# Mutating a minibinder against GreB

Target, the bacterial transcription elongation factor GreB: MARKNSSQGSNNNSQGQQQHYMTPKGYATLEKELHWLLHDERPKIVEIVSWAAGNGDRSENGDYIYNKKRLREIDCRVRYLTKKLENTTIVDPRSQQNLERVYFGAKVTYIREDEREVTVHLVDVDEADFREGRINWRSPVGIALMKAEEGDVVKVRVDGGIEEIEIIEISYPLEG

Starting minibinder: SREILEKYMPQFKEYRLALRDIVKYGNLTKAEKKEVKNGIRAYHRQHMAGVDNGDVDYAEEMLNKIYDLYKKFKGR

Predicted complex (target, then binder):
């Protein structure tokens, strides 16, 4: 078993280059952001920089300095999104409806030690939104939930120690 | 009343975990497993609603319901 001819995504590499997954909605959202940056926001900032540069005291002009910084930030984001979208595999929940274990894209309800229910949706880090219940599938909770079944009690490392959580529902939402 | 609710919560958890063991290790049909899982979830939510509202009678009612569910399937 030391040598495996396995497909990508099965290795126990940490967070690096193993596999990059996104939901269809998350992927589309990043595509829209990239399009907006390239075709809307960046051209506006370029025009502002050009205007500010023409005002005569450019090196001390707050509008010039601020917007040049914004332009660099935009370019950094564009490079990131371009690479992200090129290296990402879309995981479609339509193919996951028969799964009984937690994988990427799962919506999981579990009971904490204080008996409170928590529902999380395991997504990519760029889709994460705590207020919407979307968490990075590679976070400590995501790692602890991976491959578990309904009824399992798993241990998760949190601030201040280890907490046991009880999985009570797993689903793969089609609209979400 | 809060003291009573704090006594009910571990009793409820005991029955919930026992039912989880019956589902995992017992001899239940697929339909029976679904019934138990759905009951656990419904009664837990209702029990905690009673706890949150300070409603001792409602929390006790839900404790009795999960106990009855446990009795129905224990030994299976």

The site on GreB consists mostly of strands. Its acidic residues include Glu115, Glu117, Glu150, Asp152, Glu166 and Glu169, while Ile111 and Ile168 provide nonpolar surface. The binder has 76 residues, so every residue numbered above 100 is the target's.

All binding effects and structures here are model predictions, not experimental findings. Each design is built on the best one so far, called the parent sequence.

## R16A and R41V

Problem: Arg16, in binder helix 1, lies against Ile111 and forms salt bridges with Glu115 and Glu166. Arg41, in helix 2, pairs with Glu169. Do R16A and R41V help or hurt predicted binding?

Solution: They hurt badly, and no reliable complex is predicted. Short, neutral side chains probably fail to satisfy these carboxylates, though each mutation's share is unknown.

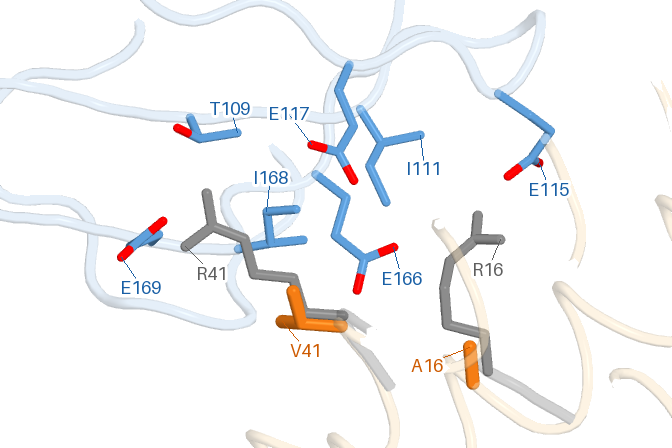
R16A and R41V, with old side chains gray, new ones orange and target residues, including Glu115, Glu166 and Glu169, blue. The close-ups each come from a single predicted structure, whose polar contacts are dashed; the description keeps to bonds found in a majority of the models.

## R41G

Problem: R41G alone removes the arginine paired with Glu169. Is predicted binding tighter or looser?

Solution: Looser, with the binder's placement uncertain. Losing the positive charge likely matters, and glycine may also weaken the helix.

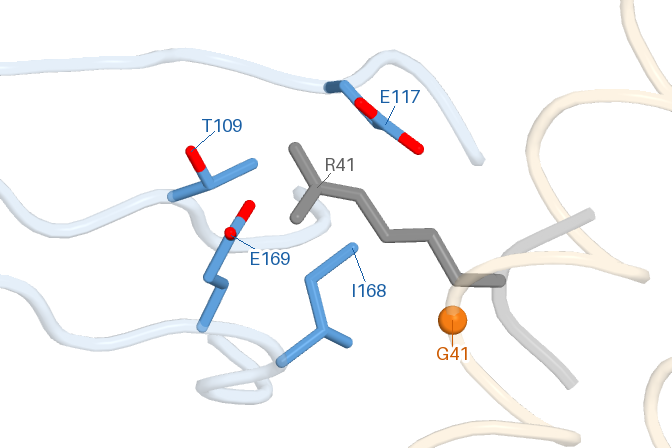
R41G beside target Glu117, Ile168 and Glu169.

## R16E and D52L

Problem: Arg16 bridges Glu115 and Glu166, while Asp52 in helix 2 pairs with Arg116. If the parent sequence acquired R16E and D52L, which way would predicted binding move?

Solution: Sharply downward, most likely. No dependable arrangement emerges. Glu16 would plausibly repel its acidic neighbors, and Leu52 cannot form a salt bridge.

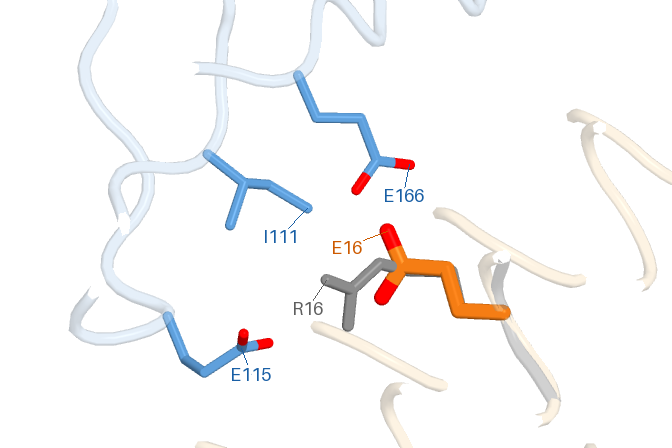
R16E, laid onto the parent's pose, near target Ile111, Glu115 and Glu166.

## M48L

Problem: Met48 in helix 2 rests against Glu115 and Arg116. Which direction does modelled binding move with M48L?

Solution: Nowhere; it stays about flat. Leucine touches the same residues, suggesting that its similar nonpolar bulk suffices. The parent sequence keeps Met48.

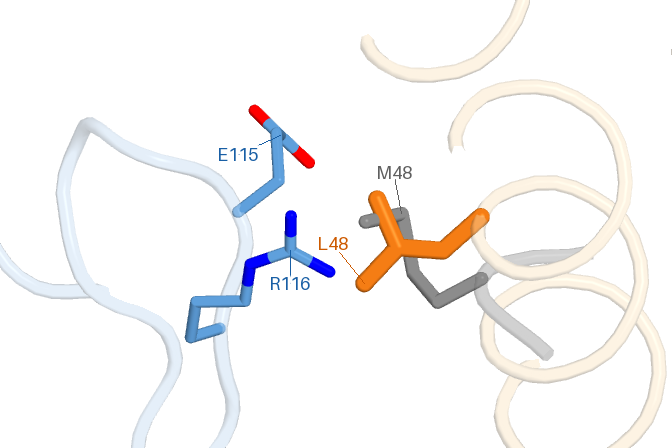
M48L with target Glu115 and Arg116.

## K24R

Problem: Lys24 in helix 1 forms a salt bridge with Asp152, in a target loop. Is K24R a predicted improvement?

Solution: No, it is on par. Arginine only grazes Asp152, hinting that this bridge contributes little here.

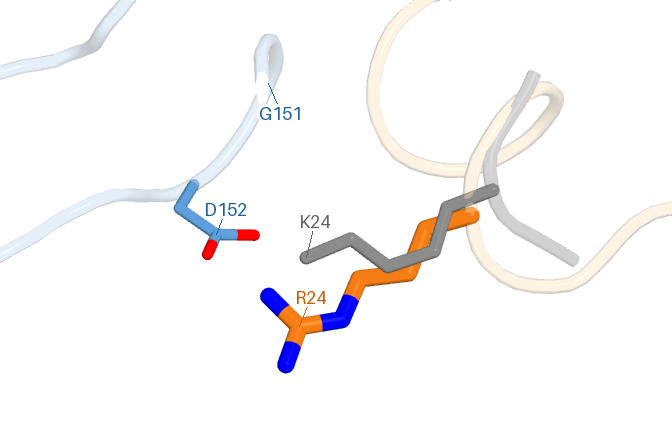
K24R near target Gly151 and Asp152.

## R41K

Problem: Arg41 leans on Glu169 and pairs with its charge. Does R41K help or hurt computed binding?

Solution: Neither. Lysine keeps the bridge and touches Ile168. Elsewhere, binder Arg45 gains a bridge to Glu169, while Lys24 and Lys37 lose theirs. Compared with glycine, this suggests that a long, positive side chain suits position 41.

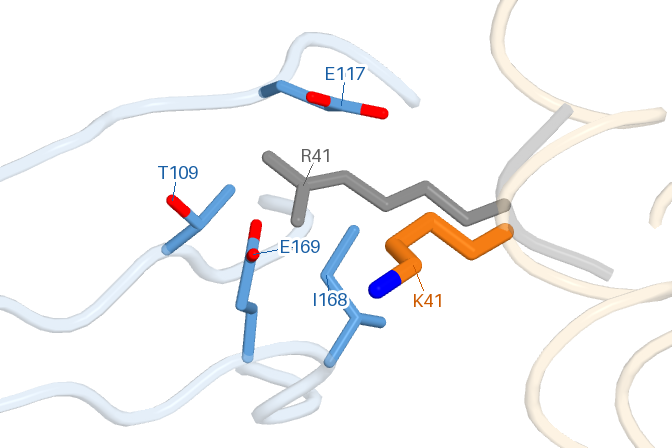
R41K beside target Glu117, Ile168 and Glu169.

## K24H

Problem: The parent sequence still has Lys24 paired with Asp152. Is predicted binding tighter or looser after K24H?

Solution: Neither, really. His24 makes no lasting target contact. New bridges from Arg41 to Glu150 and Arg45 to Glu169 may offset the loss.

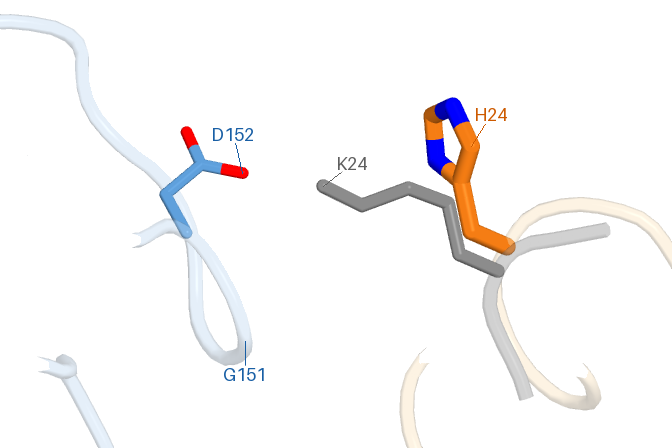
K24H near target Gly151 and Asp152.

## R20E and K24M

Problem: Arg20 in helix 1 touches Gly151 and Ile168 and bridges to Glu166; Lys24 pairs with Asp152. Supposing the parent sequence acquired R20E and K24M, where would modelled binding go?

Solution: Far downward, most likely, with no trustworthy placement. Since position 24 tolerates other mutations, repulsion between Glu20 and Glu166 is the likelier cause, although it is not isolated.

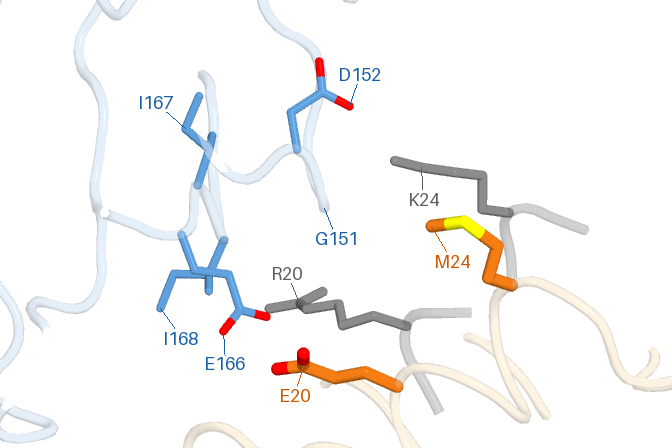
R20E and K24M near target Asp152, Glu166 and Ile168.

## R20H and H44R

Problem: Arg20 pairs with Glu166. His44 in helix 2 sits against Ile111 and Glu117 and hydrogen-bonds to the Glu115 backbone. Which direction does predicted binding move with R20H and H44R?

Solution: Upward, by a lot, and this design becomes the parent sequence. His20 fits against Gly151 and Glu166, hydrogen-bonding to the latter. Arg44 retains histidine's contacts and adds salt bridges to Glu115 and Glu117. Arg41 also gains a bridge to Glu150 and a hydrogen bond to the Ile168 backbone. From this design alone, either mutation could explain the gain.

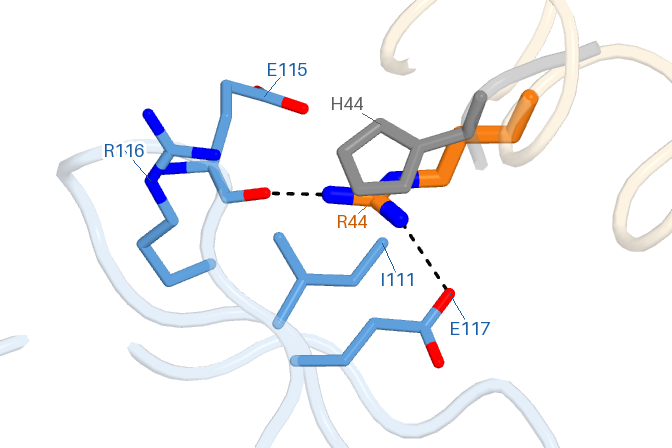
H44R with target Ile111, Glu115 and Glu117.

## L17M

Problem: Leu17 in helix 1 only brushes Val153 and Glu166. Is L17M expected to improve on the parent sequence?

Solution: No, it is on par, and Leu17 stays. Methionine makes the same faint contacts, probably too marginal to matter.

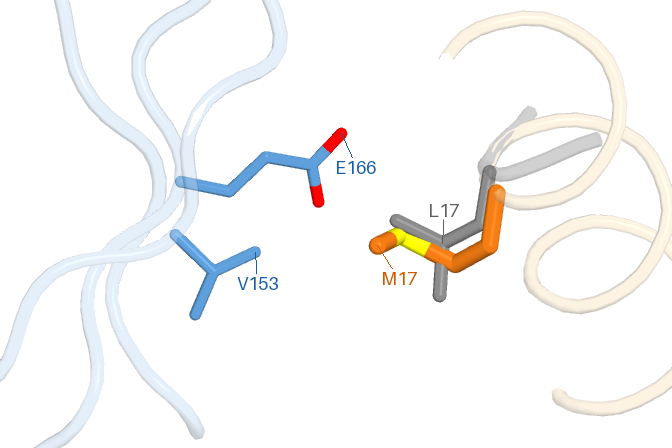
L17M near target Val153 and Glu166.

## R16L and R44P

Problem: Arg16 and Arg44 both contact Ile111 and bridge to Glu115, also pairing with Glu166 and Glu117 respectively. Do R16L and R44P help or hurt predicted binding?

Solution: They hurt severely, leaving no convincing complex. Both remove positive charge facing an acidic patch, and proline probably distorts helix 2.

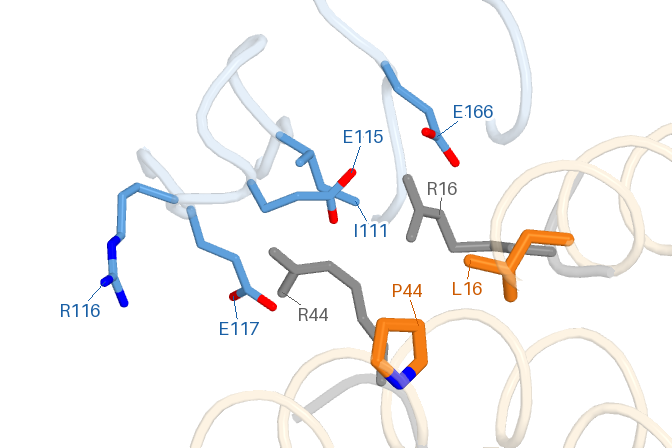
R44P and R16L, laid onto the parent's pose, near target Ile111, Glu115, Glu117 and Glu166.

## R44H

Problem: R44H restores histidine in place of the arginine bridging Glu115 and Glu117. Is computed binding tighter or looser?

Solution: Tighter, giving a new parent sequence. His44 gives up the salt bridges but keeps the packing and backbone bond, and hydrogen-bonds to Glu117. Its compact ring may fit better, though the contacts alone do not explain the gain. This design differs from the start only by R20H, so that mutation earns the credit for the earlier advance.

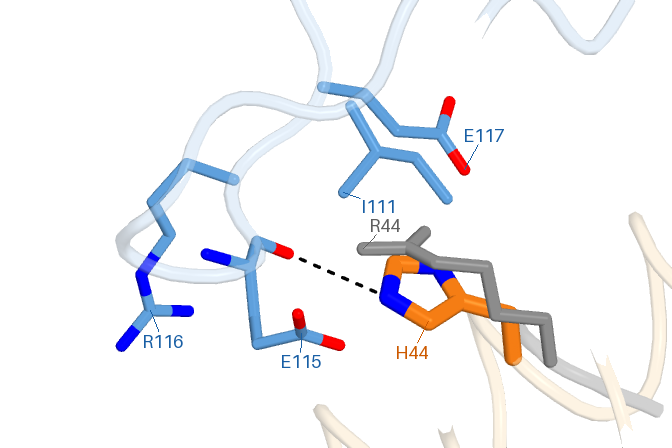
R44H with target Ile111, Glu115 and Glu117.

## R41S and M48Q

Problem: Arg41 now bridges Glu150 and Glu169 and bonds to the Ile168 backbone, while Met48 rests on Glu115. If the parent sequence took on R41S and M48Q, which way would predicted binding move?

Solution: Downward, most likely. Ser41 scarcely reaches Ile168, and Gln48 only skims Glu115. Lost charge pairing and lost packing may both contribute.

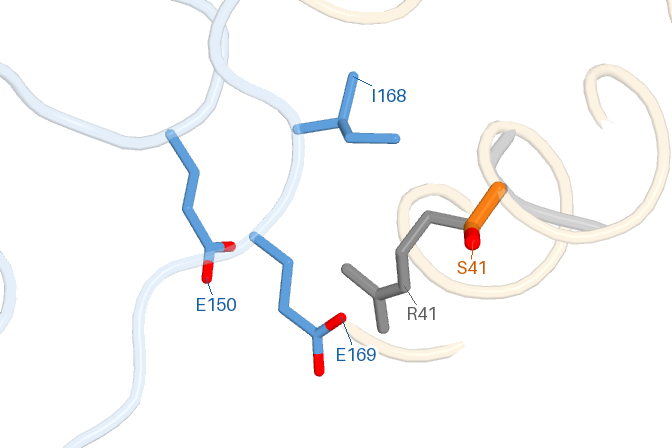
R41S near target Glu150, Ile168 and Glu169.

## K24I and M48I

Problem: Lys24 now bonds to the Gly151 backbone as well as pairing with Asp152, and Met48 contacts Glu115. Which direction does modelled binding move with K24I and M48I?

Solution: Steeply downward, and the binder cannot be placed with confidence. Lys24 may matter more in this parent sequence, or isoleucine's branching near the backbone may suit these helical positions poorly.

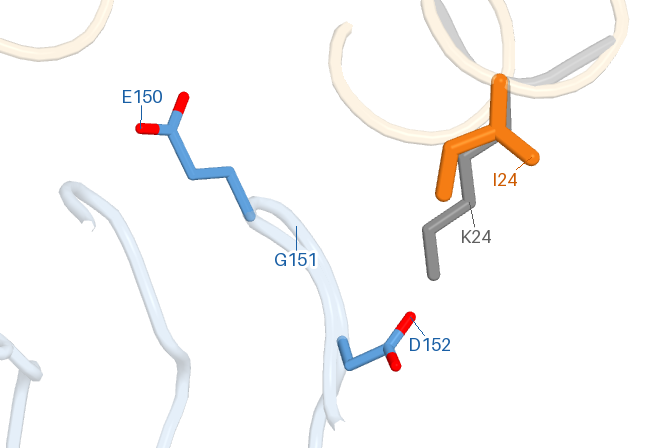
K24I near target Glu150, Gly151 and Asp152.

## H44N and M48H

Problem: His44 touches Ile111, Glu117 and the Glu115 backbone, and Met48 lies against Glu115. Is the design with H44N and M48H a predicted improvement?

Solution: No, it is a large step backward. Asn44 keeps only a hydrogen bond to Glu117, while His48 touches and hydrogen-bonds to Glu115. Arg41 loses its Glu150 bridge and backbone bond. Losing the ring's packing at position 44 is a plausible cause, but M48H may share the blame.

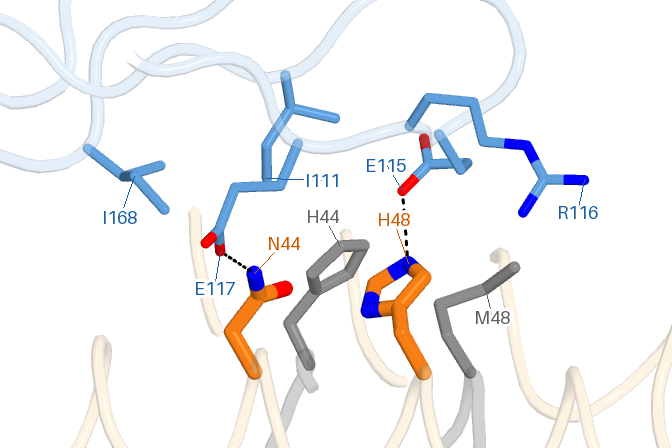
H44N and M48H with target Ile111, Glu115 and Glu117.

## H20W and K71E

Problem: His20 contacts Gly151 and Glu166, whereas Lys71 in helix 3 has no persistent target contact. Do H20W and K71E help or hurt predicted binding?

Solution: They help, and both are kept. Trp20 preserves the Glu166 hydrogen bond and spreads across Glu150, Gly151, Glu166 and Ile168, although the Arg41–Glu169 bridge and His44–Glu117 hydrogen bond disappear. Glu71 stays out of contact, so the larger ring is the likelier cause, though neither mutation is tested alone.

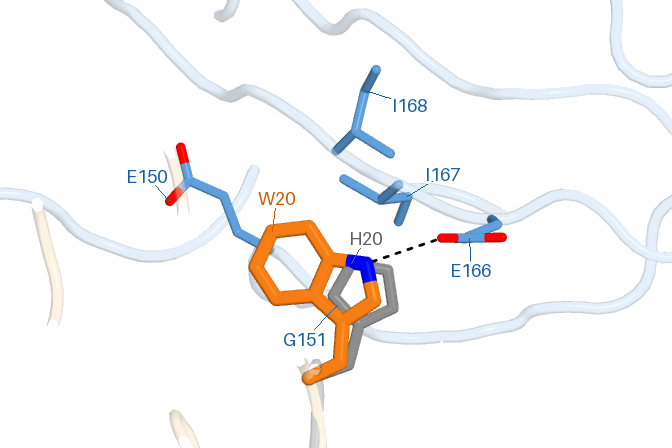
H20W with target Glu150, Gly151, Glu166 and Ile168.

## The design with R20W and K71E

The best design overall differs from the start by R20W and K71E, and is predicted to bind far better, with a confidently modelled interface.

Final sequence: SREILEKYMPQFKEYRLALWDIVKYGNLTKAEKKEVKNGIRAYHRQHMAGVDNGDVDYAEEMLNKIYDLYEKFKGR

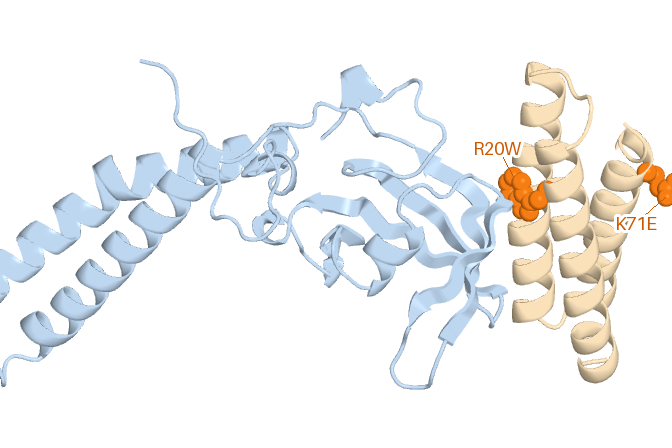
The final complex, with GreB pale blue, the binder pale orange and the mutated side chains, Trp20 and Glu71, as orange spheres.

## What GreB wants from a binder

The predictions favor hydrogen-bonding rings at binder positions 20 and 44: tryptophan or histidine at 20, beside Gly151 and Glu166, and histidine at 44, against Ile111 and Glu117. Despite the site's acidity, histidine outperforms arginine at both.

Around these rings, they favor arginine at 16, a long positive side chain at 41, and methionine or leucine at 48. Lys24, Lys37, Arg45 and Asp52 supply further salt bridges, although position 24 accepts arginine or histidine in the starting design.

They disfavor glycine at 41. Judging from paired mutations, they also argue against glutamate at 16 or 20, neutral replacements for Arg16 or Arg41, proline or asparagine at 44, polar residues at 48, and isoleucine at both 24 and 48.